Mutating a minibinder against a Lactococcus phage head-tail joining protein

The target was the phage head-tail joining protein from Lactococcus.

Target sequence: MGLLLKEDIKIQRVGAINQFGDTLYEEPFVIDGVEIERFPLFLVDNGQRVKRQRAKVTIFSSKDYSKKNLLHARVTDEDCRIYFIIKVCPRKNDEDNIIRTEIILEEEGGGDDN

Starting binder sequence: SWRRMERRALRNAREALRNMAGEDDPLARRLKSFMRRFSFARFLRRVRAYSRRQQRLLVEEIRRLARRFPGARAFLESLEAVVQEVLRQ

The predicted pose of the binder on its target:
Amino acid sequence: MGLLLKEDIKIQRVGAINQFGDTLYEEPFVIDGVEIERFPLFLVDNGQRVKRQRAKVTIFSSKDYSKKNLLHARVTDEDCRIYFIIKVCPRKNDEDNIIRTEIILEEEGGGDDN
Amino acid sequence: SWRRMERRALRNAREALRNMAGEDDPLARRLKSFMRRFSFARFLRRVRAYSRRQQRLLVEEIRRLARRFPGARAFLESLEAVVQEVLRQ
């Protein structure tokens, strides 16, 4: 675990859905000192090749983020890019204690920018 | 001055990205991503928020990365200079 290659992120949990189907998000909270690995994912969708921009965020904390209602939450990085949480994976040591959480993000409506 | 240190770090980040274009291992990719998005103000703010022990550990990490990735040495030495200045204050 290092101190250099860390970032801060803002997370907004899903709150309510209004009468028009729009998601209303809760107040943001900050997690500081996360690692972010950004990568493209190439998929086939309806017979066409598409590119999805994803990221893996690692949170170095003993907190159980799987219990924080983070699925589909909106995440904003330091460059103001917007992602949505698609998977939350706590990782445990041999004594069943959480030592980190890995979170998979997918970028909102991104184009195919190599 | 901080502005001079900032200009040097930004220049060195661009050169390091050119030098490391062929480096593709996972740690190199993380370092290149950090350099592409580098902000002097964010880095300085984060360093100042660290404890003195963390600041000293950060210097050691920077030195290890500079040995591992010679193409980024100038950039990493620029960052070490910033951390050492924070430690002096």

All structures and changes in binding described here were predicted by computation, and none was measured.

1. The first mutant changed Q to Y at position 54 of the binder and was predicted to weaken binding. Q54, in helix 4, had only grazed the target's L3. A tyrosine ring might have covered more of that leucine, but the mutant could not be placed reliably on the target, so the cause stayed unclear. The starting design remained the parent, the best design so far and the basis for the next mutant.

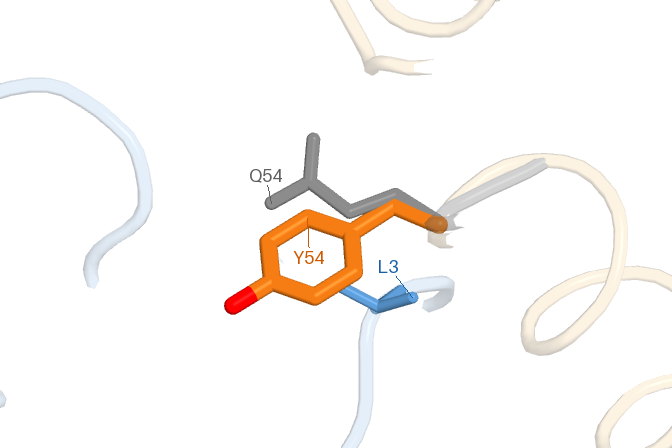
Q to Y at position 54 near target L3, with the mutant laid onto the parent's pose, the old side chain gray, the new one orange and the target blue. In every panel, a dashed line is a polar contact in that particular model; the text follows the consensus of the predictions, so the two can differ.

2. Changing R to Y at position 46 together with E to D at position 61 was expected to reduce affinity. In the parent, R46 in helix 3 formed salt bridges with target D8 and E78 and a hydrogen bond to the backbone of target K6. The binder's E61, in helix 4, lay against target G2, L3 and L4 and hydrogen-bonded to the backbone of those leucines. With no dependable pose for the mutant, neither mutation could be singled out, and both were dropped.

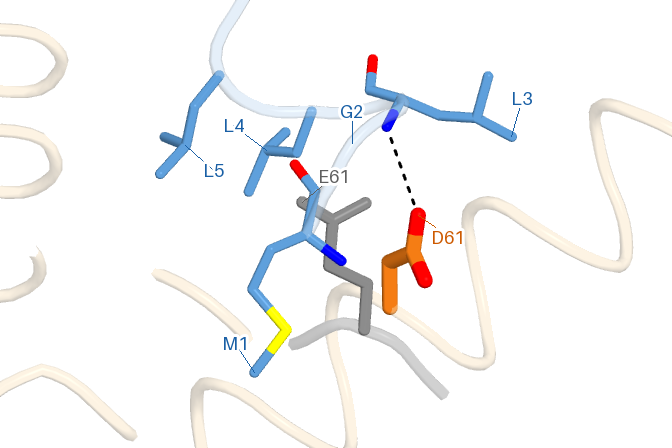
E to D at position 61, beside target residues M1 through L5.

3. Q to Y at position 54, paired with E to D at position 61, was predicted to strengthen binding. The binder shifted, and Y54 rested on target L3 and F60, while the shorter D61 kept the hydrogen bonds to the backbone of target L3 and L4. Binder L31 also reached target L5, and binder R37 moved away from the like-charged target R38, although salt bridges to target E35 and E78 were lost. Since Y54 alone had been expected to hurt, the shorter acid may have allowed a pose in which the ring fitted. This mutant became the parent.

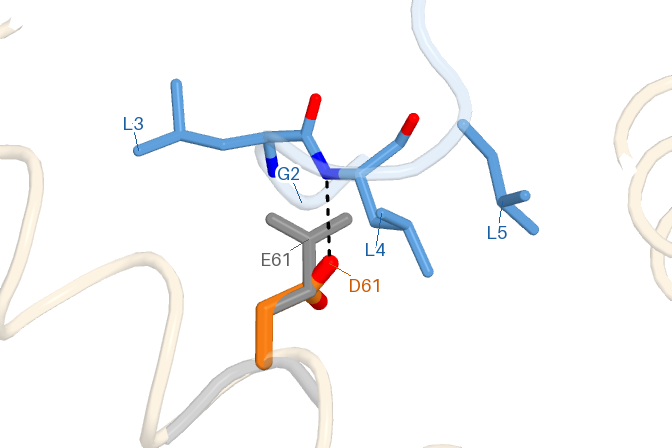
E to D at position 61 with target G2, L3, L4 and L5, the old binder laid onto the new pose.

4. A mutant with R to H at position 42 was predicted to bind more weakly and was set aside. R42, in helix 3, had made only glancing contact with target D8, V30 and D32. Histidine is shorter and mostly neutral, so it may have given up an attraction to those aspartates, though no trustworthy pose was available to check this.

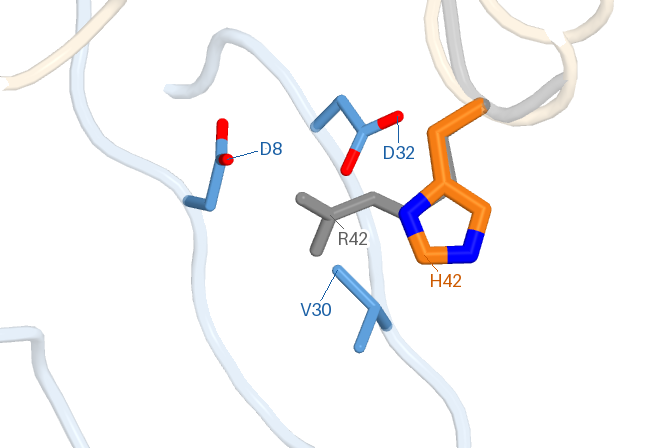
R to H at position 42 near target D8, V30 and D32, with the mutant overlaid on the parent's pose.

5. D to Q at position 61 was expected to hurt badly. The parent's D61 sat against target G2 and accepted hydrogen bonds from the backbone of target L3 and L4. Exposed backbone NH groups suit a carboxylate, and the longer, uncharged glutamine probably matched them less well. The mutant's placement was uncertain, and D61 stayed.

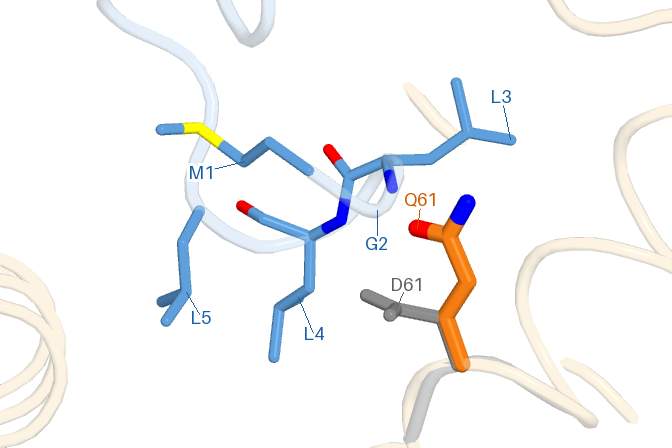
D to Q at position 61 beside target M1 through L5, with the mutant overlaid on the parent's pose.

6. Replacing A with G at position 49 was expected to enhance affinity, and the mutation was carried forward. This helix 3 residue hydrogen-bonded through its backbone to target S61 and S62 both before and after, while binder R46 lost its contact with target G33. The contacts did not explain the gain. Glycine may simply have let the backbone sit more comfortably where the helix ended.

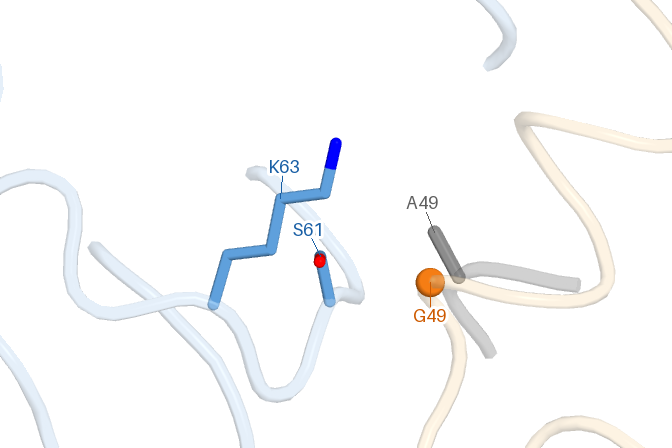
A to G at position 49, with target S61 and K63.

7. R to E at position 46 was predicted to weaken binding greatly. In the current parent, R46 hydrogen-bonded to the backbone of target L3 and L4 and lay against target L4 and D32. A charged glutamate cannot donate such bonds and would probably be repelled by that aspartate. This remained an inference, since the mutant found no convincing pose, and the parent was kept.

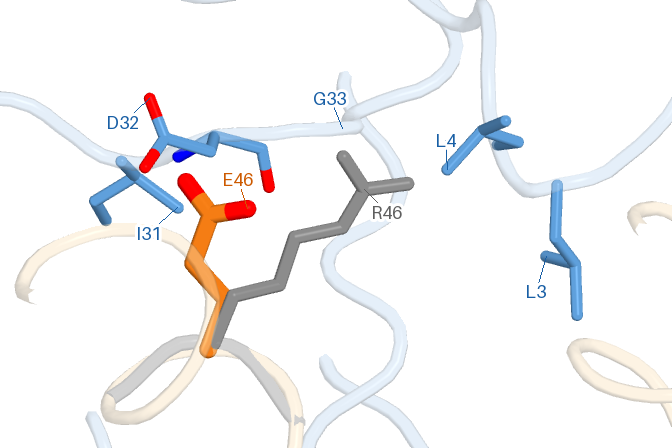
R to E at position 46 among target L3, L4, I31, D32 and G33, with the mutant laid onto the parent's pose.

8. With F to K at position 34, the binder was predicted to bind more tightly. F34, in helix 2, had leaned on target L4 and L5. The lysine still touched L5 and added a hydrogen bond to the backbone of target K6 and a salt bridge with target D8. Elsewhere, binder L27 met target L5 and binder R37 paired with target E78, while binder R42 lost its bridge to D8 and binder F43 left L4. Lysine plausibly suited this border between nonpolar and acidic surface because it has both a hydrocarbon stem and a charged tip. K34 joined the parent.

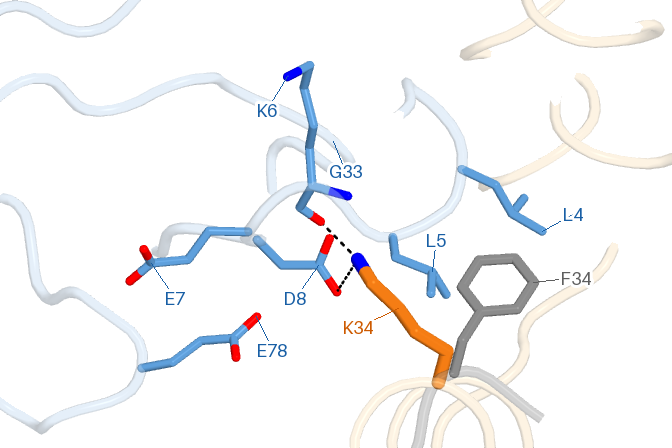
F to K at position 34, with target residues including L4, L5, K6, D8 and E78.

9. The next mutant combined K to F at position 34 with Y to E at position 54 and was expected to reduce affinity sharply. F34 returned to target L4 and L5 at the cost of the lysine's polar contacts. E54 scarcely reached target L3, whereas the tyrosine had covered both L3 and F60. The pose shifted, and binder R30 lost its hydrogen bonds to the backbone of target L5 and K6. Either mutation could have contributed, and neither was kept.

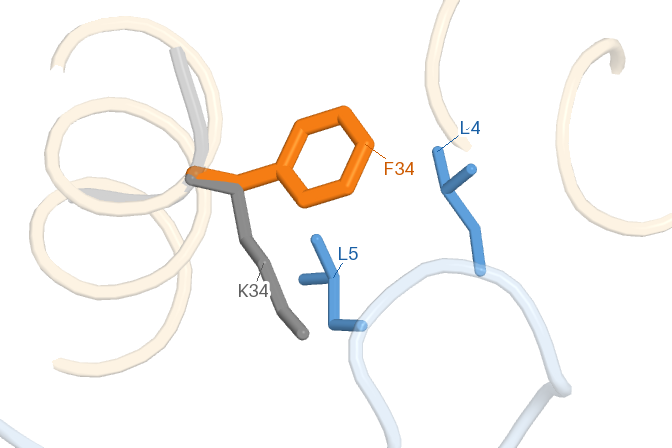
K to F at position 34 near target L4 and L5, the old binder laid onto the new pose.

10. Y to V at position 50, along with S to E at position 78, was expected to hurt, so the parent stood. The binder's loop residue Y50 had rested against target F60, which the smaller valine only brushed. Binder position 78, in helix 5, had no lasting contact with the target in either form. The reduced packing was a possible cause, but the mutations were not tested separately.

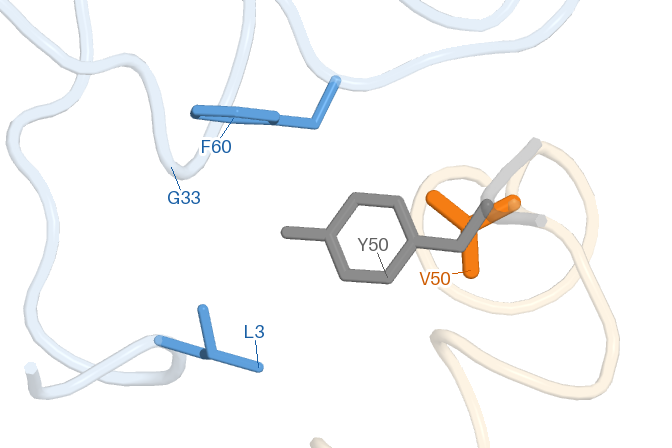
Y to V at position 50, with target L3, G33 and F60.

11. A mutant carrying Y to S at position 54 was predicted to bind far more weakly. Serine lost the contact with target F60 and hardly touched target L3. The binder shifted, pulling its L27 off target L5 and breaking the hydrogen bonds from its R30 to the target backbone. Mutant 9 had shown the same losses, which suggested that the large ring helped hold the whole pose in place. Y54 was retained.

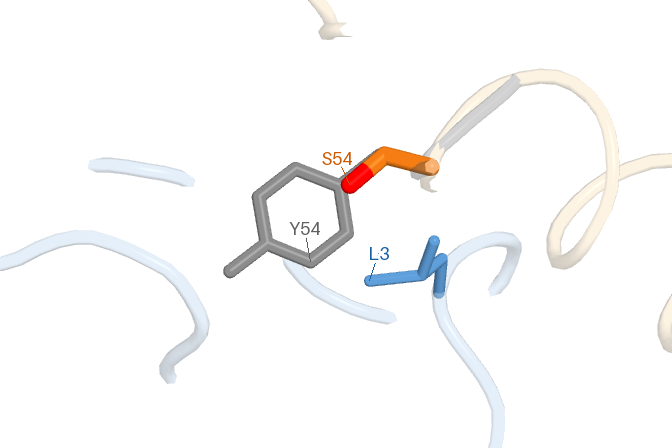
Y to S at position 54 beside target L3, the old binder overlaid on the new pose.

12. Together, Y to F at position 50 and D to E at position 61 were predicted to weaken binding severely, and both were discarded. The first removed only a hydroxyl from the ring lying on target F60, and the second lengthened the acid that held the backbone of target L3 and L4. No reliable pose emerged. Pairing E61 with Y54 had also fared poorly in mutant 1, which cast suspicion on the longer acid without clearing F50.

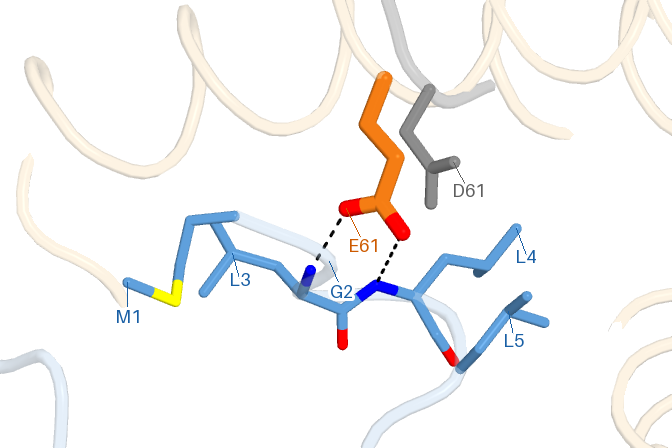
D to E at position 61, next to target M1 through L5.

13. Y to M at position 50 was expected to help, giving a new parent. Where the tyrosine had pressed against target F60, methionine only skimmed target F60, S61 and S62. Binder I62 gained contact with target L4, and binder G49 lost a hydrogen bond to target S62. These contacts offered no clear explanation. Given the earlier result with valine, smaller size alone seemed an unlikely reason, but a flexible, unbranched chain may have let its neighbors settle.

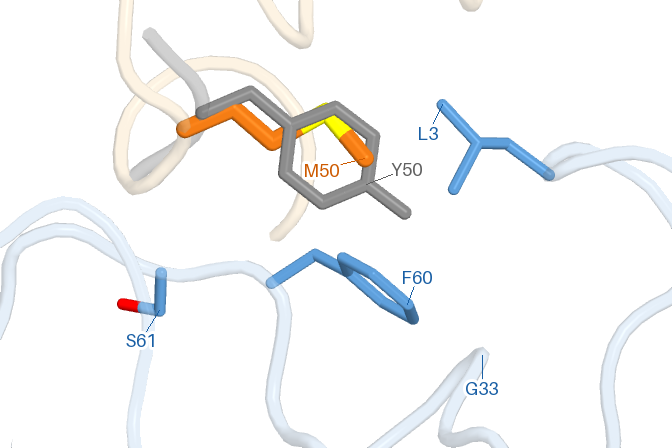
Y to M at position 50, with target L3, G33, F60 and S61.

14. S to T at position 39 plus R to Y at position 46 was predicted to strengthen binding, and both entered the parent. Position 39, in a loop, made no persistent target contact before or after. Y46 did what the arginine had done, hydrogen-bonding to the backbone of target L3 and lying over target D32 and G33. Meanwhile binder F43 regained target L4 and binder M50 settled onto target L3. Better packing around these leucines may explain the gain, though neither mutation could be credited alone. Y46 had also been in the discarded mutant 2, so its value probably depended on its surroundings.

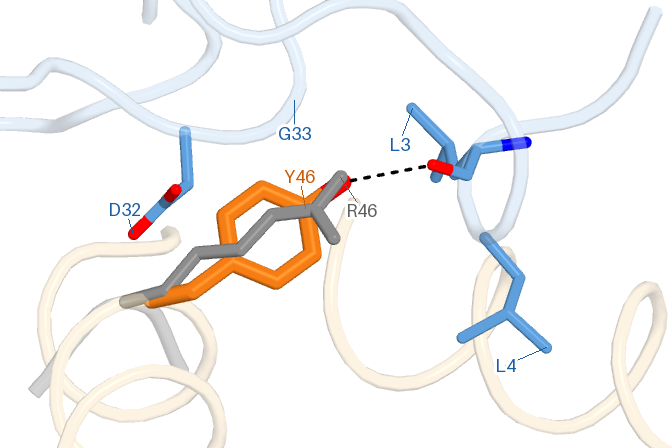
R to Y at position 46, with target L3, L4, D32 and G33.

15. Changing R to A at position 42 was expected to reduce affinity greatly. By this stage, the parent's R42 formed salt bridges with target D8 and D32. Alanine could make neither, and the mutant had no well-defined pose. As with histidine earlier, the result pointed to a need for a long, positive side chain here, and R42 stayed.

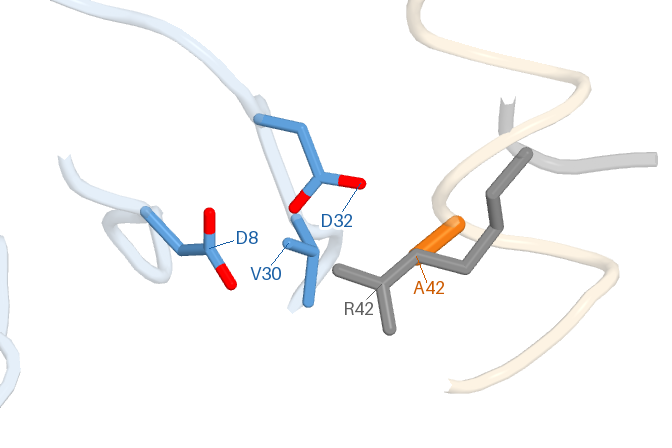
R to A at position 42, near target D8, V30 and D32.

16. With R to K at position 42 and M to I at position 50, the mutant was predicted to bind much more weakly and was not kept. K42 preserved the salt bridge with target D8 but merely touched target D32. I50 lay on target F60 instead of L3. Binder Y54 gained contact with L3, but binder Y46 lost its hydrogen bond there. Arginine's broad charged group may span the aspartates better, and isoleucine, branched near the backbone like valine, may fit the loop poorly. The two effects could not be separated.

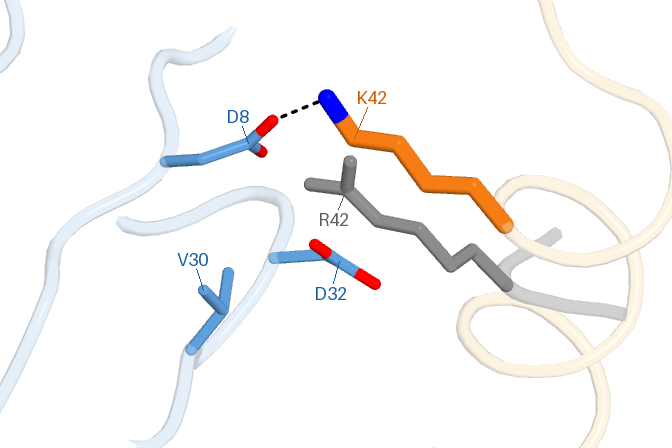
R to K at position 42, near target D8, V30 and D32.

The best design overall was mutant 14, which was predicted to bind far more tightly than the starting binder. It carried K34, T39, Y46, G49, M50, Y54 and D61 as its changes, and its interface was modelled with confidence.

Final binder sequence: SWRRMERRALRNAREALRNMAGEDDPLARRLKSKMRRFTFARFLRYVRGMSRRYQRLLVEDIRRLARRFPGARAFLESLEAVVQEVLRQ

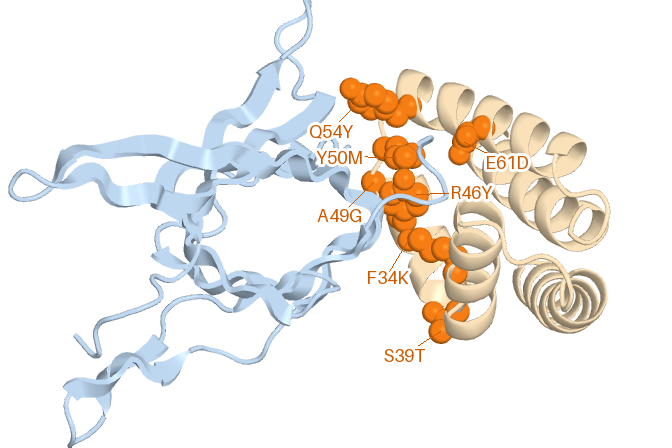
The whole final complex, with the target pale blue, the binder pale orange and the side chains that differ from the start as orange spheres.

The predictions favored a binder that wrapped the target's N-terminal leucines, L3, L4 and L5, in nonpolar side chains, supplied here by L27, L31, F43, M50, L58, L65 and L79. They also favored hydrogen bonds to the backbone of that stretch, from binder R30, K34, Y46 and D61. A short acid at position 61 and a large aromatic at position 54 did best as a pair, with the ring finally resting on target F60 and I99. Around this core, positive side chains met the target's acids: K34 with D8, R42 with D8 and D32, and R30 and R37 with E78. Glycine at position 49, beside target S61 and S62, and a flexible methionine at position 50 were also preferred.

The predictions argued against small or acidic residues at binder position 54, a longer or neutral residue at position 61 alongside Y54, an acid at position 46, and replacing the arginine at position 42. Valine and isoleucine at position 50 also looked unfavorable, although each was seen only together with another mutation.